The binder covers a patch of beta strands on a nickel transport protein from Desulfobotulus and reaches across to the protein's C-terminal end. This surface mixes aliphatic and aromatic side chains with small polar and acidic ones.

The target sequence is: MKFRKLLTVPLAIGFMSLPLTAMAHTPLFSCFDNADGTIYCEGGFSDGSTAAGVPVIVKNGKGEEIQRLVLSRTSDIEFEKPKGNYSVLFDGGEGHRIEIPGSQIFE

The binder is a 115-residue nanobody that starts as: EVQLVESGGGLVQAGESLRLSCAASGSIFGISEVGWYRQPPGKQREGVAAISVFGRIHYAESVKGRFAISKANAKNTVYLQMNSLRPEDTAVYYCKVQLGATEYWGQGTQVTVSS

Predicted starting complex, target first:
């Protein structure tokens, strides 16, 4: 009875070290203009993990934060198109940031 | 290090068609946003067409119904079919690939549409 609990530990170690094929955790982010005064953005990661809750920062032409948002449970967001020059930052953390200039955001 | 090479530009008359190609030096189109941008003479670079990283296709209003973007991942190539060309389509056309946080641009191909 006592030995049964000790036999389960070694098998888990061997399984964990080999079959995990690490996919790159590459951030994915695309933004487009809905042509109704709003911008639509969608995020994700290449390993299939969710981008829900990842910050999205809208900056003006001087690089100042003018709005701070988070991606929805479906990893998307919609916001009012800023007047003038702007950029949109997906902030997935260190090494996982994508900044898209407003000049590249079109219908 | 990825390199993009545009080809297929040239001088055409209004109403004619051109097909631009953008070949990548690596297999990157499956996990990237790909697109075409253009810089008309004396103007800033502007978006033309894109395939988002999620497979959605977008066009600038000025080219909808005339231009078509496509990609062939097995050939590492993105295309822009340009039909019913107008003089205002005259520009240097650039291919862009957004791979995660890194963007790549080609050197550009000139398209000139005479009236």
């Amino acid at each position: 009875m006592k030995f049964r609990k000790l036999l389960t530990v070694p098998l888990a170690i061997g399984f964990m070290s080999l079959p995990l094929t690490a996919m790159a955790h590459t951030p994915l982010f695309s933004c487009f203009d809905n042509a109704d005064g709003t911008i639509y953005c969608e995020g994700g990661f290449s390993d299939g993990s969710t981008a829900a809750g990842v910050p999205v920062i809208v900056k003006n032409g001087k690089g100042e934060e003018i709005q701070r948002l988070v991606l929805s449970r479906t990893s998307d967001i919609e916001f009012e198109k800023p007047k003038g020059n702007y950029s949109v930052l997906f902030d997935g953390g260190e090494g996982h940031r994508i900044e898209i200039p407003g000049s590249q955001i079109f219908e | 290090e990825v390199q993009l090479v545009e080809s297929g530009g040239g001088l055409v008359q209004a109403g004619e068609s051109l097909r631009l190609s953008c070949a990548a030096s690596g297999s990157i189109f499956g996990i990237s946003e790909v697109g075409w941008y253009r810089q008309p003479p004396g103007k800033q670079r502007e978006g033309v067409a894109a395939i988002s990283v999620f497979g959605r296709i977008h066009y600038a209003e000025s080219v909808k119904g005339r231009f078509a973007i496509s990609k062939a991942n097995a050939k590492n190539t993105v295309y822009l079919q340009m039909n019913s060309l107008r003089p205002e389509d005259t520009a240097v056309y650039y291919c862009k690939v957004q791979l995660g946080a890194t963007e790549y641009w080609g050197q550009g191909t000139q398209v000139t549409v005479s009236s």

All structures and binding effects described here are computed, and none has been checked by experiment. Residues are numbered sequentially along each chain, without an antibody numbering scheme.

In the starting model, the binder's CDR2 lies against target L28, F32, E42 and G43, while CDR1 hydrogen bonds to target S30. Framework, CDR2 and CDR3 residues meet the target's C-terminal Q104, F106 and E107. Each candidate makes one substitution in the reference, which is the best design up to that point and initially the starting nanobody.

Q98E, in CDR3, is predicted to bind far worse. The binder's glutamine only grazes target I98, and with glutamate the nanobody cannot be placed reliably on the target. A negative charge may be costly beside this hydrophobic residue, but there are no dependable new contacts to support that explanation. The starting design remains the reference.

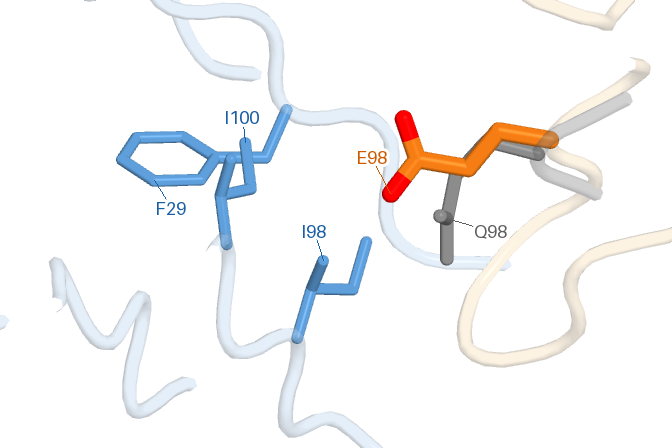
Binder Q98E beside target F29, I98 and I100, with the old side chain in gray, the new one in orange and target residues in blue. These views use one predicted model apiece and draw its polar contacts as dashes; the text counts only contacts that most of the models share.

R56K, in CDR2, is predicted to bind far better. Arginine forms a salt bridge with target E42, whereas lysine keeps the positive charge and hydrogen bonds to target Y40. Binder I31 and F54 gain packing against target L28, and F54 also reaches target G44. Meanwhile, binder Y37 loses its contacts with target Q104, and binder H58 stops packing against target E107. The slimmer lysine may let the loops settle more closely onto the strands. This candidate becomes the reference.

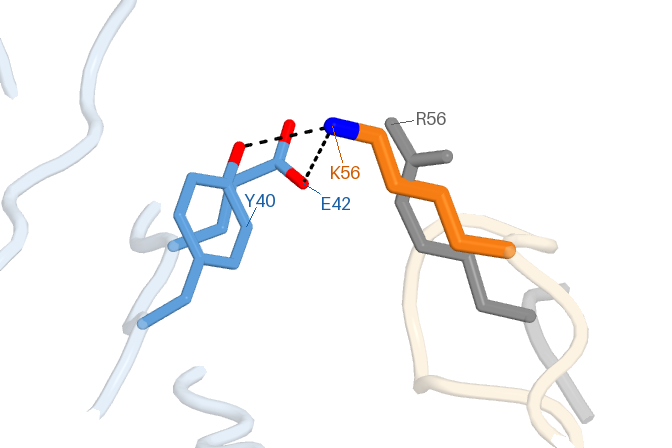
Binder R56K with target Y40 and E42.

With A50R in CDR2, predicted binding is worse. Alanine rests against target F106. Arginine keeps that contact and adds hydrogen bonds to target S30 and the backbone of target C31 and F106. However, the hydrogen bonds from binder V53 to target S30 and from binder K56 to target Y40 disappear. The long side chain seems to make its bonds at its neighbors' expense, and A50 stays.

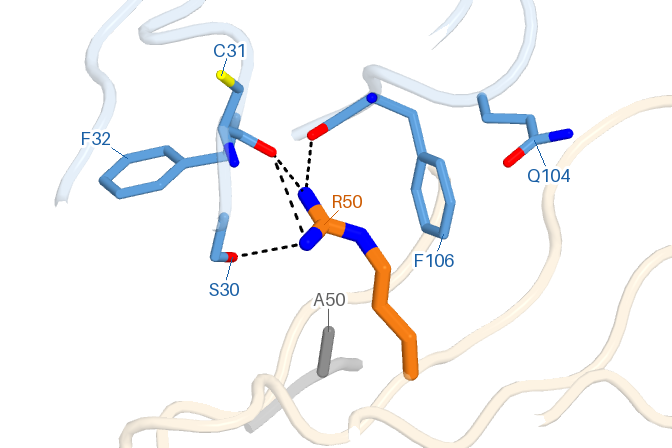
Binder A50R among target S30, C31, F32, Q104 and F106.

The CDR1 candidate I31T is predicted to bind worse. Isoleucine makes a hydrophobic contact with target L28, which the shorter, more polar threonine hardly reaches. That loss is the likely cause, and the reference keeps I31.

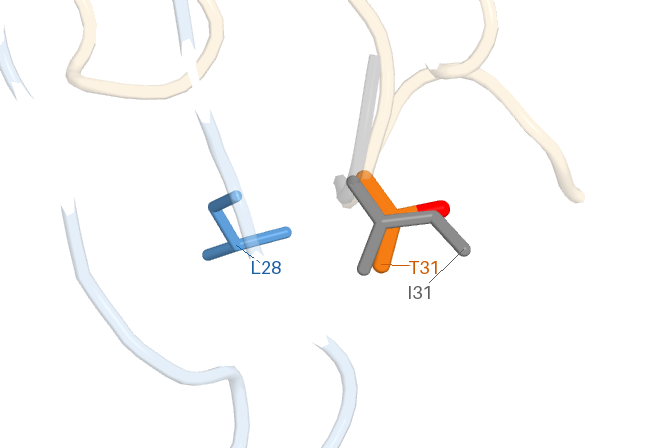
Binder I31T next to target L28.

G100F, in CDR3, gives worse predicted binding. Glycine has only marginal contact with target I98 and I100, while phenylalanine packs against target T26 and I98. The added packing does not explain the result. The loop may depend on backbone flexibility that glycine allows, and G100 is retained.

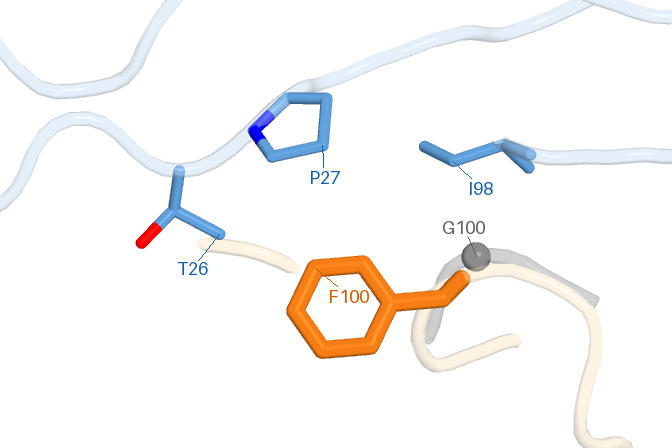
Binder G100F with target T26, P27 and I98.

Y59G, in CDR2, leaves predicted binding about the same. In the reference the tyrosine merely brushes target F106, and glycine does likewise. The ring apparently contributes little to this interface, although that says nothing about its role in the nanobody's own stability. The substitution is not carried forward.

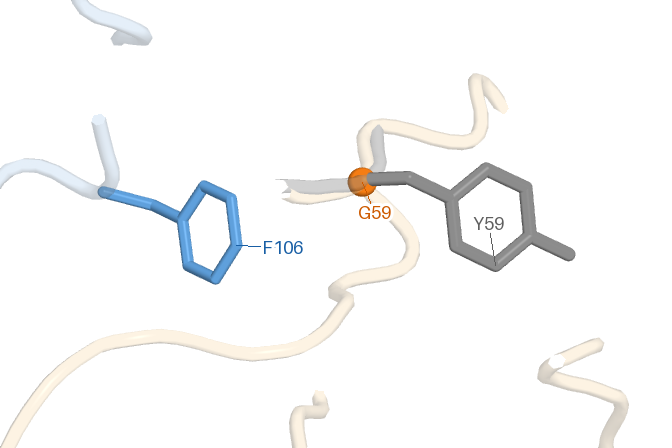
Binder Y59G near target F106.

V53K, in CDR2, is predicted to bind much worse. Valine sits against target L28 while its backbone hydrogen bonds to target S30. With lysine, the model finds no trustworthy bound arrangement. A long, charged side chain is plausibly a poor replacement for a compact hydrophobic one facing a leucine, and V53 stays.

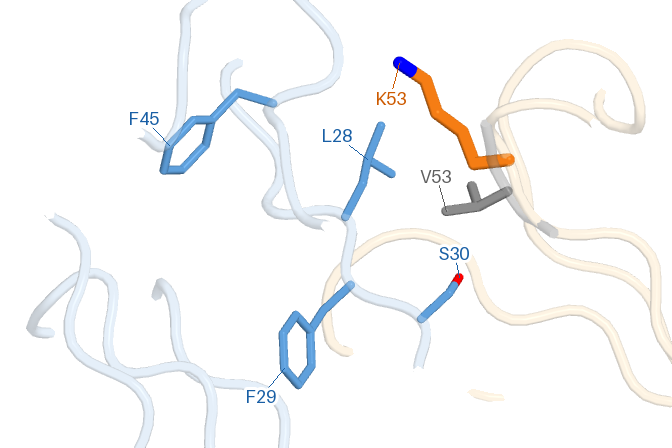
Binder V53K with target L28, F29, S30 and F45.

For F54M, in CDR2, the prediction is far worse binding. The phenylalanine ring spreads over target L28, E42, G43 and G44. Methionine keeps only E42 of these, with packing and a backbone hydrogen bond. New contacts from binder S52 to target E42 and binder V53 to target F29 do not compensate. Glycines leave a strand's backbone exposed, and a flat ring probably covers it better than a flexible chain does. F54 is kept.

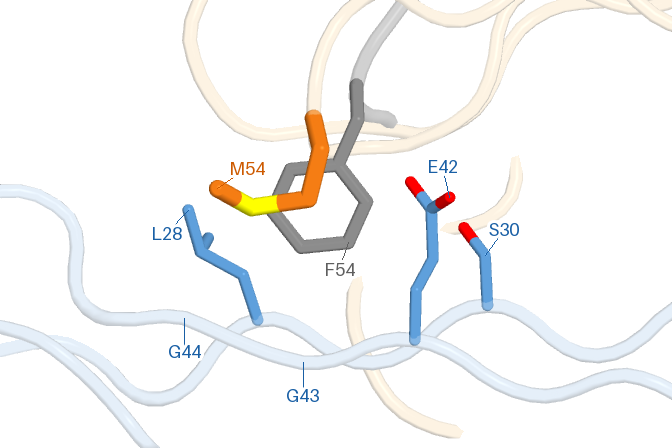
Binder F54M over target L28, S30, E42, G43 and G44.

A101V, in CDR3, is predicted to bind worse. The alanine backbone hydrogen bonds to target Q104, whereas valine lies against a different site, target P27 and H96. Binder K64 gains a salt bridge to target E107, but binder E61 also approaches that like charge. In CDR2, F54, K56 and H58 lose contacts with target G44, Y40 and F106, respectively. The branched side chain appears to disturb the fit well beyond its own position, so the reference is unchanged.

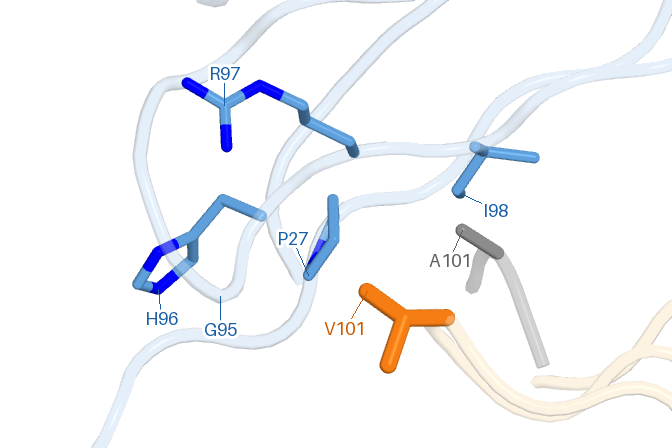
Binder A101V near target P27, H96 and I98, with the old binder laid onto the new pose.

The CDR2 substitution S52R makes predicted binding far worse. Serine only skims target S30. Arginine hydrogen bonds to the backbone of target C31 and F106, and the nanobody moves on the target. Binder V53 and K56 lose their hydrogen bonds, binder H58 trades target F106 for E107, and binder E61 comes close to that acidic residue. As with A50R, there may be too little room for arginine in the existing arrangement. S52 stays.

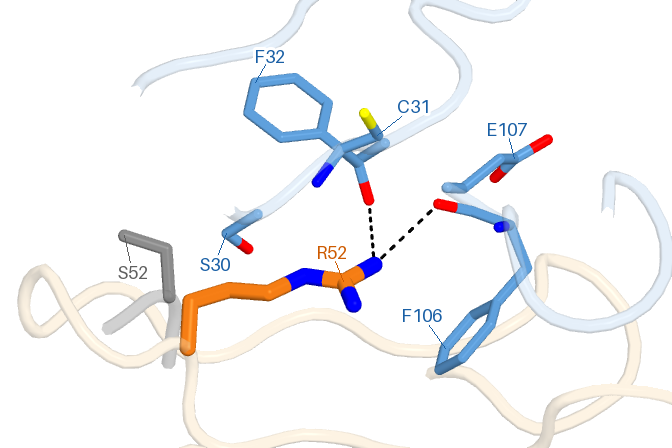
Binder S52R with target S30, C31, F32, F106 and E107.

A101N, in CDR3, is expected to bind far worse. Asparagine packs against target I98 in place of alanine's backbone hydrogen bond to target Q104. Binder K96 also loses its bond to the Q104 backbone, and binder I31 and F54 lose packing with target L28 and G44, respectively. Both a hydrophobic and a polar replacement fall short, which suggests that small size matters here. A101 is retained.

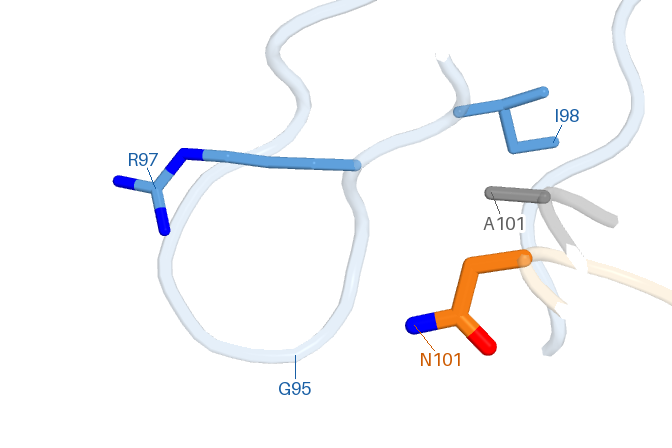
Binder A101N near target G95, R97 and I98, with the old binder superimposed on the new pose.

E33D, in CDR1, is predicted to bind better. Both acids hydrogen bond to target S30, but aspartate is one methylene shorter, and binder F54 now packs against S30 too. The shorter link may draw the loops closer to the strand. The gain comes despite lost hydrogen bonds from binder V53, K56 and A101 to target S30, Y40 and Q104, respectively, so those bonds do not appear essential. The reference now carries R56K and E33D.

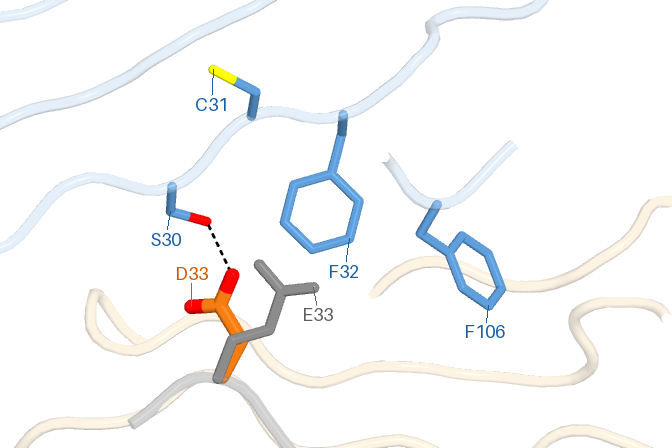
Binder E33D beside target S30, C31, F32 and F106.

With V53L in CDR2, the candidate is predicted to bind far worse. Leucine keeps valine's contact with target L28 and extends to target S30, while binder D33 gains packing against target F32. However, the salt bridge that binder K56 makes with target E42 in the current reference is lost. Even a modest change in hydrophobic size and branching seems to disturb how CDR2 sits, and valine remains.

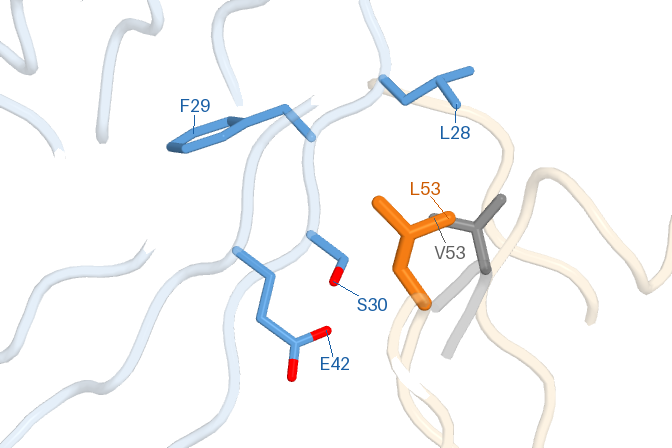
Binder V53L with target L28, F29, S30 and E42.

H58R, in CDR2, gives better predicted binding. Histidine and arginine both lie against target F32 and F106, and binder D33 adds packing to its hydrogen bond with target S30. Arginine's long chain and flat, positively charged tip generally suit aromatic rings. That may account for the gain, though the unchanged partners do not establish it. H58R joins the reference.

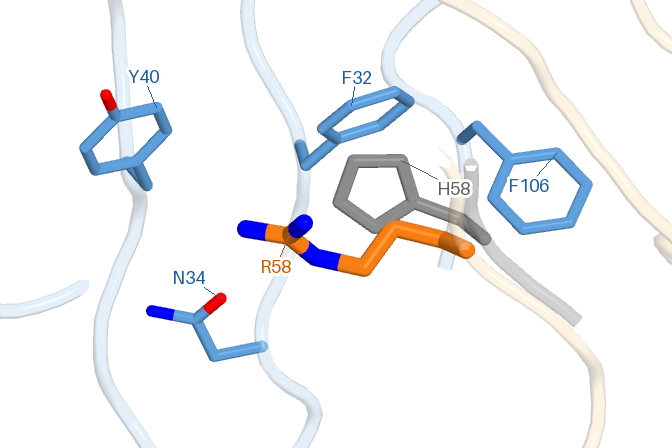
Binder H58R among target F32, N34, Y40 and F106.

A50S, in CDR2, is predicted to bind worse. In this reference alanine touches both target F32 and F106, whereas serine keeps only F32. Binder R58 also loses F106, which binder K96 and W105 contact instead. A hydroxyl is probably unwelcome beside these rings. Together with A50R, this suggests that the position needs to be both small and nonpolar, and alanine is kept.

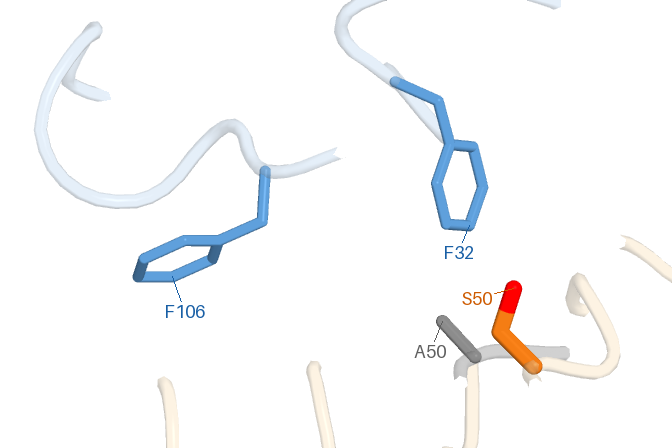
Binder A50S with target F32 and F106.

For D33K, in CDR1, predicted binding is much worse. Aspartate hydrogen bonds to target S30 and fits closely against it, while the lysine candidate has no reliably modeled binding position. Lysine both lengthens the side chain and reverses its charge, so the two effects cannot be separated. The variants tried here point to a short hydrogen bond acceptor, and D33 stays.

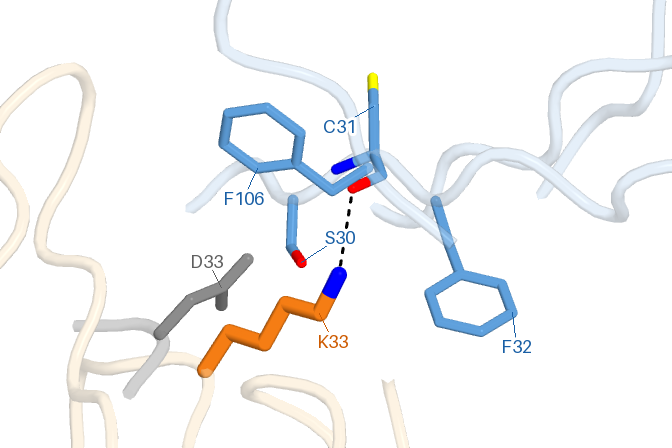
Binder D33K near target S30, C31, F32 and F106.

The CDR2 candidate R58Y is predicted to bind worse. Tyrosine meets target F32 and F106 just as arginine does, and binder D33 and K56 gain packing against target F32 and Y40, respectively. These contacts do not account for the decline. Arginine's advantage over both histidine and tyrosine may come from its positive charge or its flexibility. The reference keeps R58.

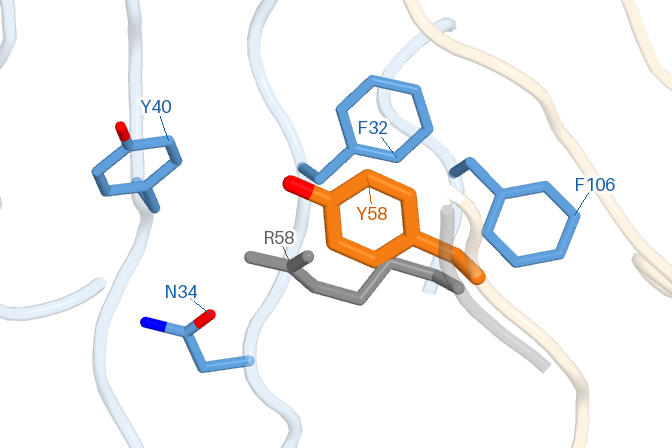
Binder R58Y with target F32, N34, Y40 and F106.

V53G, in CDR2, is predicted to bind far worse. Glycine gives up valine's packing against target L28 and makes only a glancing contact with target S30. The nanobody shifts, with binder Y37 and K96 gaining contacts to target Q104 while binder D33, A50 and R58 lose packing with target S30, F32 and F106, respectively. Alongside the lysine and leucine results, this suggests that valine's particular shape helps seat the whole interface. V53 is retained.

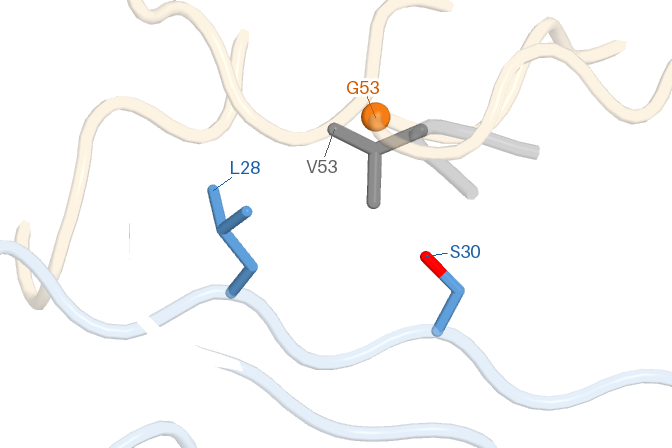
Binder V53G beside target L28 and S30.

The best design overall carries E33D, R56K and H58R. Its interface is modeled with confidence, and it is predicted to bind far better than the starting nanobody.

Its sequence is: EVQLVESGGGLVQAGESLRLSCAASGSIFGISDVGWYRQPPGKQREGVAAISVFGKIRYAESVKGRFAISKANAKNTVYLQMNSLRPEDTAVYYCKVQLGATEYWGQGTQVTVSS

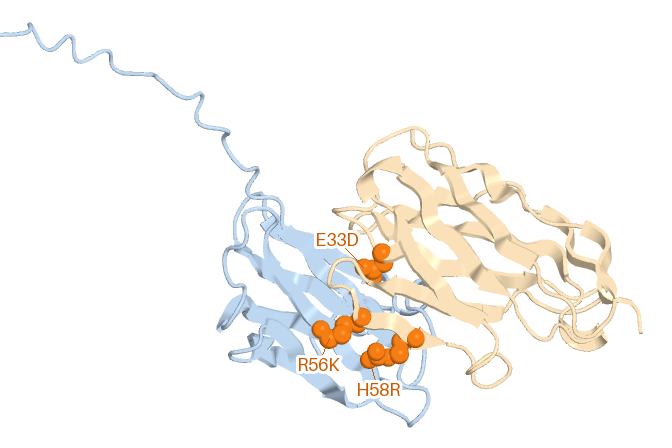
The whole final complex, with the target in pale blue, the binder in pale orange and side chains that differ from the start as orange spheres.

On this target, the predictions favor an interface carried by CDR2 and supported by CDR1. Target L28 calls for hydrophobic partners: isoleucine at binder position 31, valine at 53 and phenylalanine at 54, whose ring also covers target G43 and G44. Target S30 pairs best with a short acid at binder position 33, and lysine is preferred to arginine at binder position 56, opposite target E42. Target F32 and F106 suit a small nonpolar residue at binder position 50 and arginine at 58, with binder S52 and Y37 completing the packing. In CDR3, K96 and a neutral Q98 hydrogen bond to target Q104.

The predictions argue against added bulk at binder positions 50, 52, 100 and 101, polar replacements at 31 and 50, lysine at 33 and an acid at 98. Even conservative hydrophobic substitutions at 53 and 54 are costly. What they favor is a close fit across the strands, and an extra hydrogen bond or packing contact is a poor trade if it disturbs that fit.